# Shaping a nanobody against TAPETUM DETERMINANT 1

The target is TAPETUM DETERMINANT 1, a small protein from flowering plants. The site considered here consists mostly of loops, where aromatic and aliphatic side chains lie among small polar ones.

Target sequence: MVLGGRNQTHSASHRKLLGHKAATVEPKRVWGDKCTKSDIVVNQGPTAPLPNGIPTYTVEIMNVCSSGCDISNIHLSCGWFSSARLINPKVFKRVHFDDCIVNNGNPLVNGGTLSFQYANTFRYPLSVSSVNC

Starting nanobody (VHH): QVQLQESGGGLVQAGGSLRLSCTTSGFTSDFEPMSWFRQAPGEEREFVGAIEWGSGATDYADSVKGRFTISRDNAKNTFYLQMNSLKTEDTAVYYCARLVGRGWTEFTFVWGQGTQVTVSS

Co-folded model of the target and the binder:
């Protein structure tokens, strides 16, 4: 018997969906479960440079909370982030060294996405440092 | 006003090495990356590499990775581009540049005058 997934000799059916026959019943998220930083996904990729050769990057920030949570006060670790291209400060801005605020602290609704483009000669590592649930 | 001046360009044989300098003057110590660009005749200016002021982290264009190294000397307000294993396609005018803030919402790139690097075969 193949076991499923991409490994037909060892596992069944779907992508490691928790494993057991009884695991067709997912663990229930209970009232009061909090979101975590991993519920906010930050991606960035290079985009076409400005005409003067300055690199650009598009950043996407997504709320992927599986329990339907809205997430607020999202802060990223961002070093000395800056941009030659103006970014709407209500979308993204650095408030202190290594501290950038997303959506001016306002909730990013479940399934919501924000995006912006920045221009600089350094690709800033961006990672979630804190959230409020 | 921030002003940038490159020096150290010249003629070098393929496979050789050259070090460029960029001296900064004018207002403001800041935390913006310091960067090198180059432009060959008839071509668009292209990014070569940069060093982030605070962390010292560097980033390079793929065409120069492993051959070029950026460093800085804060005591002299100078940063450097060390170019090793030079190739004829590295022939270009080299510029240093940095982003400069003006007011709280206005940023612009400031460019040096450029220094010619010629790599002969």
């Amino acid at each position: 018997m193949v076991l499923g997934g991409r490994n037909q000799t060892h596992s069944a059916s779907h992508r490691k969906l928790l494993g057991h026959k009884a695991a067709t019943v997912e663990p229930k998220r209970v009232w009061g479960d909090k979101c975590t930083k991993s519920d906010i996904v930050v991606n960035q990729g290079p985009t076409a440079p400005l005409p003067n050769g300055i690199p650009t990057y598009t950043v996407e920030i997504m709320n992927v909370c599986s329990s339907g949570c809205d997430i607020s006060n999202i802060h990223l670790s961002c070093g000395w982030f800056s941009s030659a291209r103006l970014i709407n400060p209500k979308v993204f801005k650095r408030v202190h060294f290594d501290d950038c605020i997303v959506n001016n602290g306002n909730p990013l609704v479940n399934g919501g996405t924000l995006s912006f483009q920045y221009a600089n000669t350094f690709r800033y590592p961006l990672s979630v440092s804190s959230v409020n649930c | 006003q921030v002003q940038l001046q490159e020096s150290g360009g010249g003629l070098v044989q393929a496979g050789g090495s050259l070090r460029l300098s960029c001296t900064t003057s004018g207002f403001t110590s800041d935390f913006e990356p310091m960067s090198w660009f180059r432009q060959a005749p008839g071509e668009e200016r292209e990014f070569v590499g940069a060093i982030e002021w605070g962390s010292g982290a560097t980033d390079y264009a793929d065409s120069v990775k492993g051959r070029f190294t950026i460093s800085r000397d804060n005591a002299k307000n100078t940063f450097y581009l060390q170019m090793n294993s030079l190739k004829t396609e590295d022939t270009a005018v080299y510029y240093c540049a940095r982003l400069v803030g003006r007011g709280w919402t206005e940023f612009t790139f400031v460019w040096g005058q450029g220094t010619q690097v010629t790599v002969s075969s």

Residues are numbered sequentially along each chain, not by an antibody scheme. The nanobody meets the site with its framework and its three variable loops, CDR1, CDR2 and CDR3. All structures here are computed rather than measured, so every effect on binding is a prediction. Each candidate is made from, and compared with, the best design so far, called the incumbent.

## Around target Ser82 and Phe122

Binder Leu99, in CDR3, rests against target Ser82, Ser83 and Ala84. What is the binding outcome of Leu99Glu?

Prediction: A large reduction. The candidate cannot be placed reliably on the target. A likely reason is that glutamate brings a charge, costly to remove from water, into a spot where nonpolar leucine fits closely.

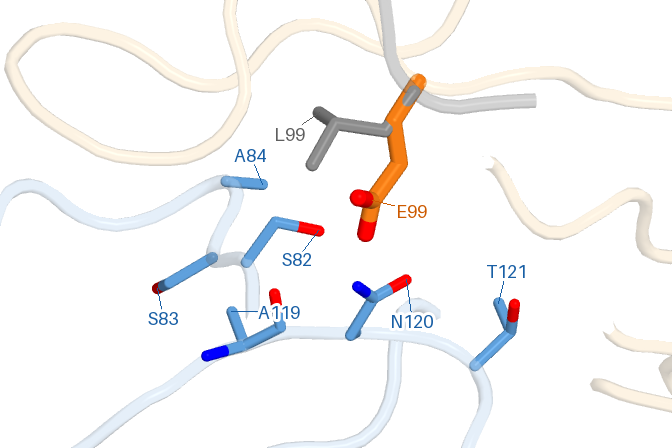
Leu99Glu laid onto the incumbent's pose, with the old side chain gray, the new one orange and target residues, including Ser82, Ser83 and Ala84, blue. The close-ups each come from a single predicted structure, whose polar contacts are dashed; the text counts only contacts that most of the models share.

Binder Pro33, in CDR1, touches target Asn120 and Phe122. Is Pro33Asp harmful or helpful to the complex?

Prediction: Very harmful. No dependable bound arrangement emerges. Proline restricts the backbone and offers a nonpolar ring, and aspartate probably replaces neither function.

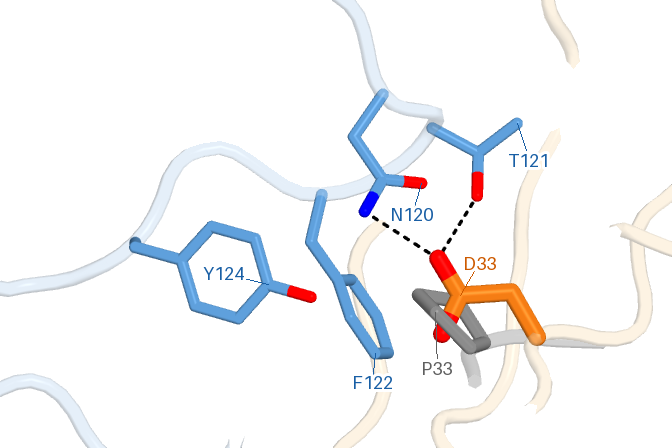
Pro33Asp beside target Asn120, Thr121, Phe122 and Tyr124.

Binder Glu52, in CDR2, lies against target Phe122. Could you say whether Glu52Lys is a favourable change?

Prediction: Yes, favourable, and this candidate becomes the incumbent. Lysine keeps the contact with target Phe122, and binder Asp59 now reaches that ring too. The benefit may come from removing a negative charge beside the aromatic ring, more than from lysine in particular.

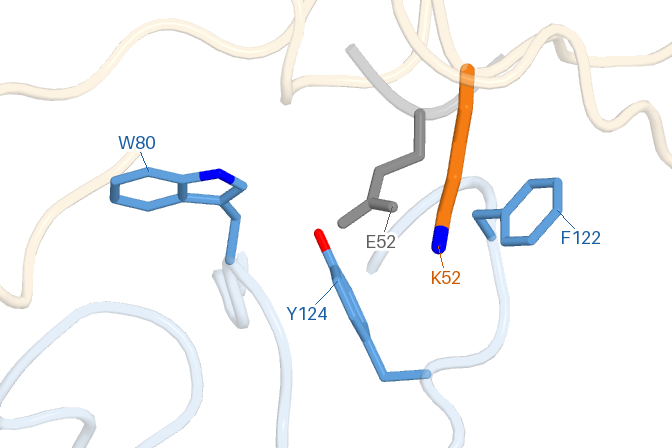
Glu52Lys with target Trp80, Phe122 and Tyr124.

## CDR3 and its neighbouring loops

Binder Gly101, in CDR3, has no lasting contact with the target. What does Gly101Leu do to binding?

Prediction: It causes a large reduction. Leucine finds no lasting partner either, so the contacts do not explain the loss. The loop, in its present form, may accommodate the side chain poorly.

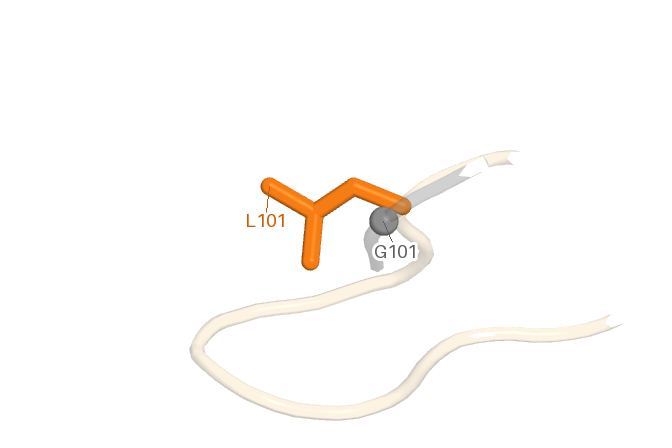
Gly101Leu, with no target residue near enough to draw.

Binder Phe31, in CDR1, leans on target Trp80, while binder Leu99 now touches target Ser82 and Ala84. Does Phe31Ser/Leu99Ser harm or help the complex?

Prediction: It harms it. Ser31 still meets target Trp80, but Ser99 loses touch with the target, and binder Phe109 leaves target Ala84. Binder Thr105 and Phe107 gain backbone hydrogen bonds to the backbone of target Ser83, and Thr105 reaches target Arg94. These gains apparently fail to repay the lost nonpolar surface, though neither mutation can be blamed alone.

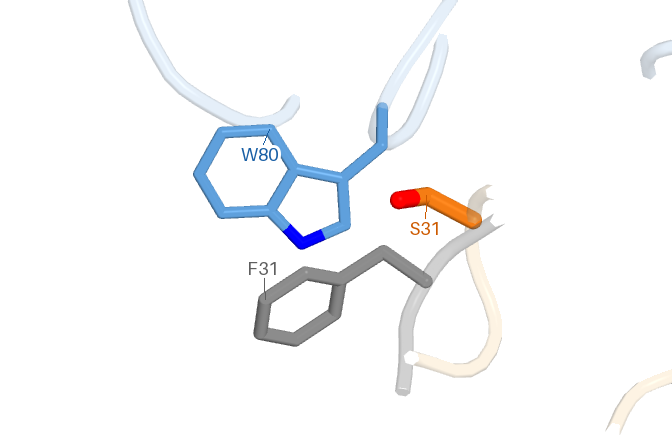
Phe31Ser next to target Trp80.

Binder Lys52 contacts target Phe122, and binder Phe109, in CDR3, nestles among target Ile54, Ala84 and Thr121. Is Lys52Leu/Phe109Pro favourable for binding?

Prediction: No, unfavourable. Leu52 stays on target Phe122, but Pro109 retains only target Ile54. Binder Asp59 leaves target Phe122, binder Leu99 trades target Ala84 for Asn120, and binder Trp104 picks up target Phe81 and Lys93. Proline is plausibly too small to span the patch that phenylalanine covers, although Leu52 may share the cost.

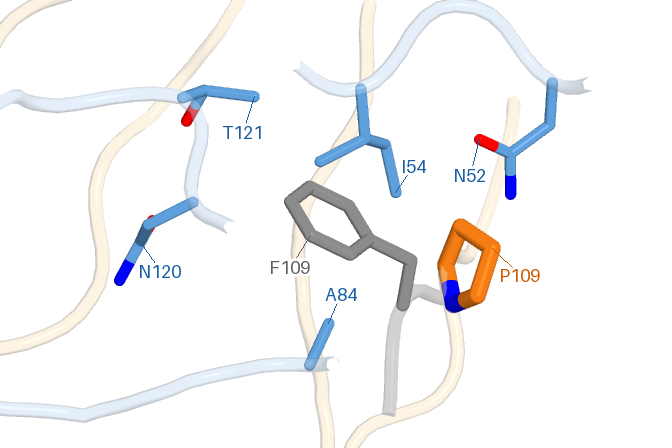
Phe109Pro among target Ile54, Ala84 and Thr121.

Binder Ala50, in CDR2, only grazes target Thr121. What is the binding outcome of Ala50Asn?

Prediction: A large reduction. The model gives no trustworthy placement for this candidate. The space beside target Thr121 may be too tight for a larger, polar amide.

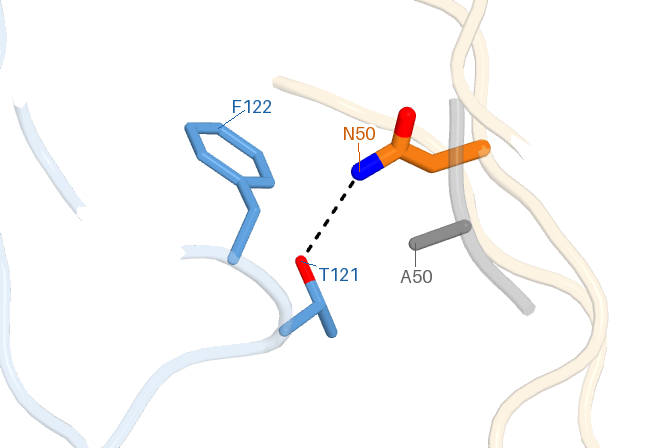
Ala50Asn near target Thr121 and Phe122.

Binder Phe107, in CDR3, sits against target Ser82. Is Phe107Asn harmful or helpful?

Prediction: Very harmful. The bound position becomes uncertain, leaving no contacts to explain the result. The cause could lie in what asparagine introduces, so it does not follow that the ring is needed.

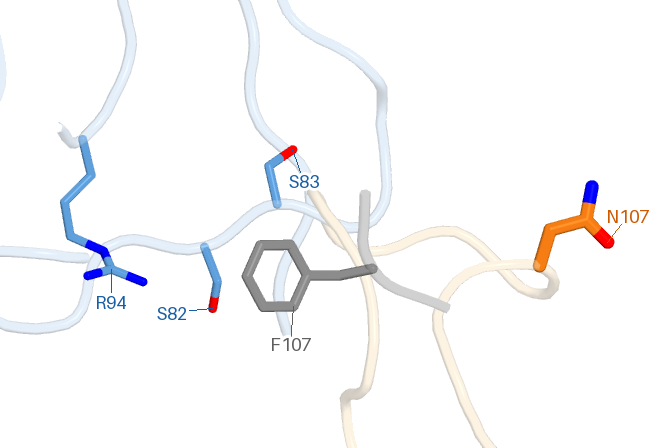
Phe107Asn laid onto the incumbent's pose, with target Ser82, Ser83 and Arg94.

The incumbent still has Lys52 on target Phe122 and Phe107 on target Ser82. Would you call Lys52Ala/Phe107Gly a favourable change?

Prediction: Yes, favourable, and both mutations pass into the new incumbent. Ala52 still touches target Phe122, though binder Asp59 no longer does, and Gly107 brushes target Ser83 and Ala84. Binder Glu32 gains a hydrogen bond to target Asn120, and binder Leu99 regains target Ser83. Smaller residues may let the loops settle closer, but the credit belongs to the pair.

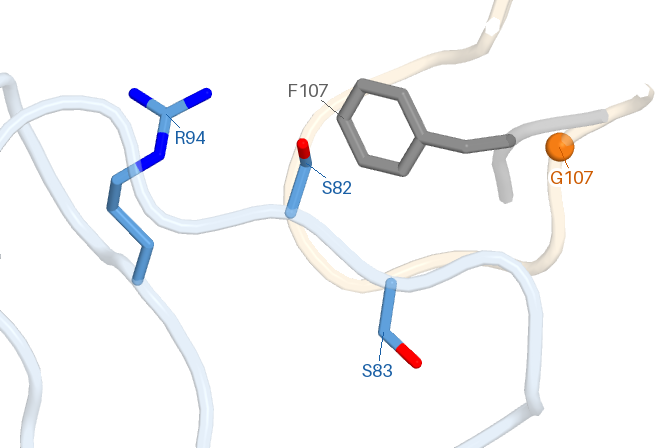
Phe107Gly with target Ser82, Ser83 and Arg94.

## Around target Trp80, Ser82 and Asn120

Binder Glu32, in CDR1, hydrogen-bonds to target Ser82 and Asn120, and binder Leu99 covers target Ser82, Ser83 and Ala84. What happens to binding with Glu32Ser/Leu99Asp?

Prediction: A large reduction. Ser32 holds no stable contact, while Asp99 takes over the hydrogen bonds to target Ser82 and Asn120. Supplying those bonds from another position apparently cannot make up for losing both glutamate's reach and leucine's nonpolar bulk.

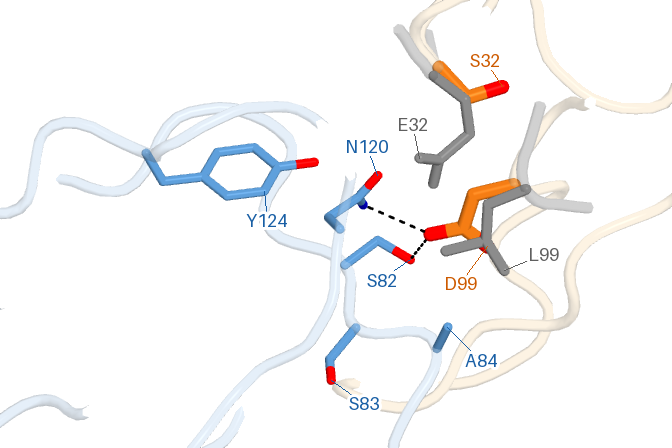
Glu32Ser/Leu99Asp with target Ser82, Ser83, Ala84 and Asn120.

Binder Phe31 lies on target Trp80, and binder Pro33 on target Phe122. Is Phe31Trp/Pro33Leu harmful or helpful to the complex?

Prediction: Very harmful. Leu33 keeps target Phe122, but Trp31 has no steady partner. Binder Glu32 loses its hydrogen bonds, and binder Ala52 parts from target Phe122. The spread of these losses suggests that one or both larger residues displace CDR1.

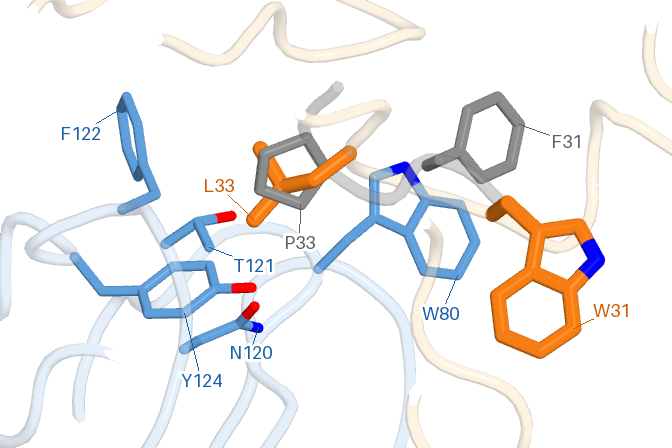
Phe31Trp/Pro33Leu with target Trp80, Asn120 and Phe122.

Binder Gly101 still makes no lasting contact with the target. Is Gly101Leu favourable in the present incumbent?

Prediction: Yes, favourable, and the mutation is carried forward. Leu101 only skims target Ser82 and Arg94. Binder Thr105, however, now touches target Phe81, pairs backbone to backbone with target Ser83 and hydrogen-bonds to the backbone of target Arg94. Leucine probably acts by shaping CDR3. The same mutation is predicted to hurt badly before Lys52Ala/Phe107Gly, so its value depends on the surrounding sequence, perhaps on the room left at position 107.

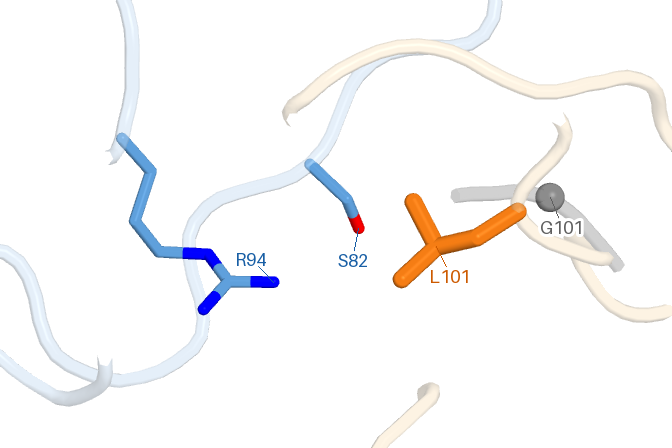
Gly101Leu near target Ser82 and Arg94.

## Around target Thr121

Binder Ser35, in CDR1, touches target Thr121 and hydrogen-bonds to it. What is the binding outcome of Ser35Asp?

Prediction: A reduction. Aspartate keeps both interactions, so contacts alone do not account for the loss. Sheltering a charge from water may cost more than the hydrogen bond returns.

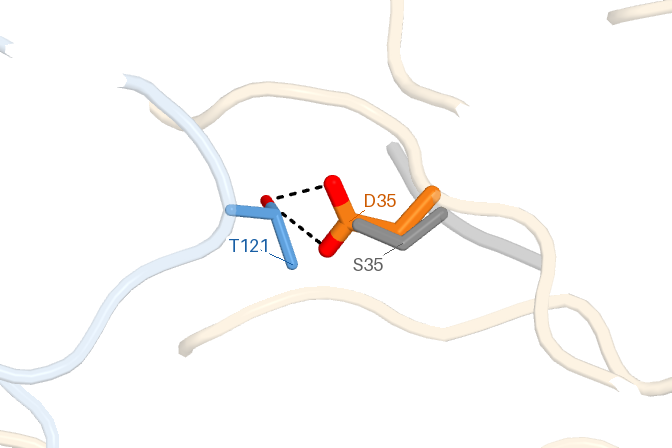
Ser35Asp beside target Thr121.

In CDR3, binder Thr105 engages target Phe81, Ser83 and Arg94, while binder Phe109 meets target Ile54, Ala84 and Thr121. Does Thr105Gly/Phe109Tyr harm or help?

Prediction: It does great harm. Gly105 keeps only the backbone bond to target Ser83. Tyr109 preserves the ring's contacts and adds hydrogen bonds to target Asn120 and the backbone of target Thr121, while binder Glu32 loses its bond to target Asn120. Either mutation could contribute, since one removes contacts and the other appears to rearrange them.

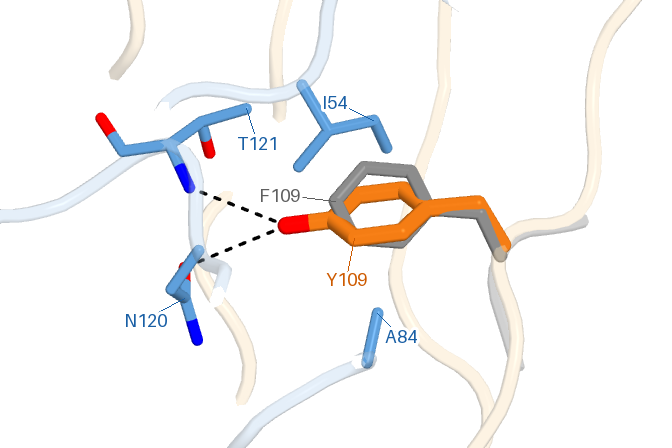
Phe109Tyr with target Ile54, Ala84, Asn120 and Thr121.

Binder Pro33 rests on target Phe122. Could you say whether Pro33Ala is favourable?

Prediction: No, strongly unfavourable. Ala33 makes only glancing contact with target Thr121. Binder Glu32 loses its bonds to target Ser82 and Asn120, and binder Ala50 leaves target Thr121, although binder Phe109 gains target Asn120. Since even a small, uncharged replacement fares badly, proline probably helps hold CDR1 in shape.

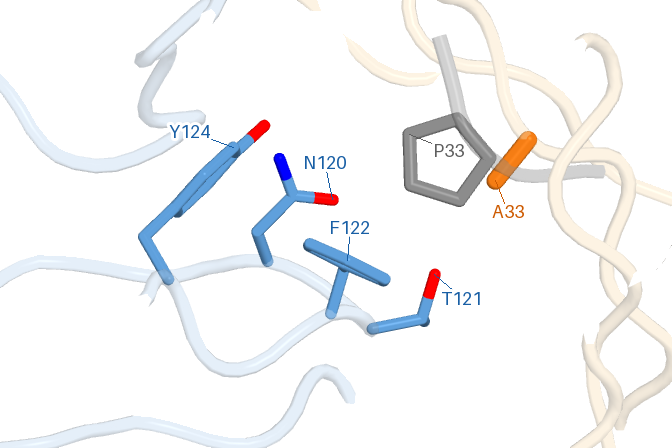
Pro33Ala with target Asn120, Thr121, Phe122 and Tyr124.

Binder Phe109 sits among target Ile54, Ala84 and Thr121. What does Phe109Tyr do to binding on its own?

Prediction: It causes a reduction. Tyrosine again keeps the ring's contacts and bonds to target Asn120 and the backbone of target Thr121, and binder Glu32 again loses target Asn120. The hydroxyl may compete with an existing bond while paying to shed water. The loss is smaller than with Thr105Gly/Phe109Tyr, suggesting that the threonine side chain matters too.

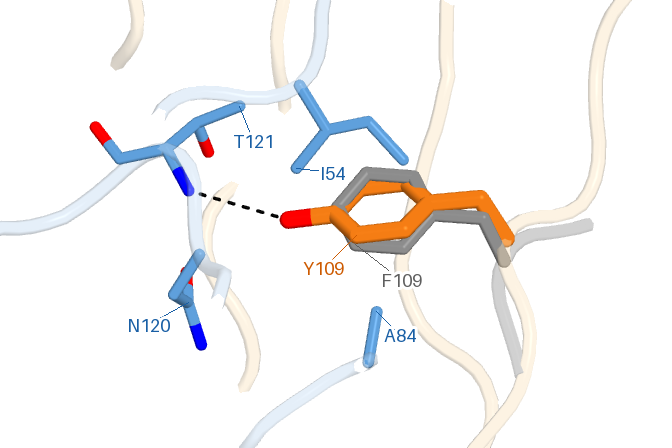
Phe109Tyr beside target Ile54, Ala84, Asn120 and Thr121.

## The whole interface

The best design carries Glu52Ala/Gly101Leu/Phe107Gly relative to the start. It is predicted to bind far better, and its interface is modelled with confidence.

Final sequence: QVQLQESGGGLVQAGGSLRLSCTTSGFTSDFEPMSWFRQAPGEEREFVGAIAWGSGATDYADSVKGRFTISRDNAKNTFYLQMNSLKTEDTAVYYCARLVLRGWTEGTFVWGQGTQVTVSS

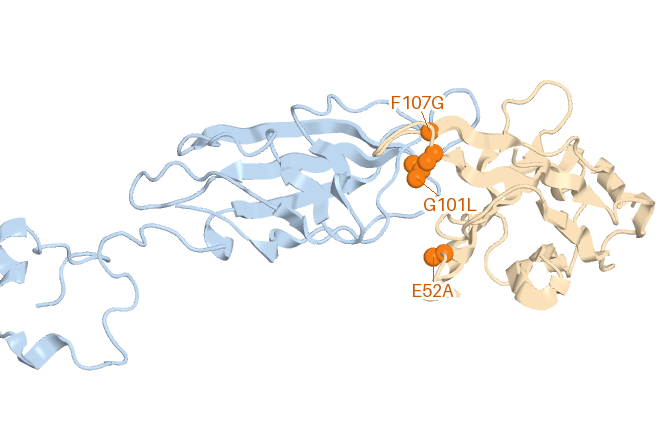
The final complex, with the target pale blue, the binder pale orange and side chains that differ from the start as orange spheres.

The predictions favour a largely nonpolar centre. Binder Leu99 covers target Ser82 to Ala84, and binder Phe109 bridges target Ile54, Ala84 and Thr121. The framework aromatics Phe37, Phe47 and Trp111, untested here, line the target loop from Asn52 to Pro55.

In CDR1, they favour Phe31 against target Trp80, Glu32 bonded to target Ser82 and Asn120, rigid Pro33 against target Phe122, and small, neutral Ser35 bonded to target Thr121. In CDR2, alanines at positions 50 and 52 suffice against target Thr121 and Phe122.

In CDR3, they favour Leu101 when Ala52 and Gly107 accompany it. In that setting, binder Thr105 and Gly107 pair with the backbone of target Ser83, Thr105 also engages target Phe81 and Arg94, and binder Glu106 touches target Leu86.

They disfavour replacing binder Pro33, placing acidic side chains at binder positions 35, 52 or 99, and placing asparagine at 50 or 107. They also disfavour tyrosine at 109, where added hydrogen bonds come with weaker predicted binding.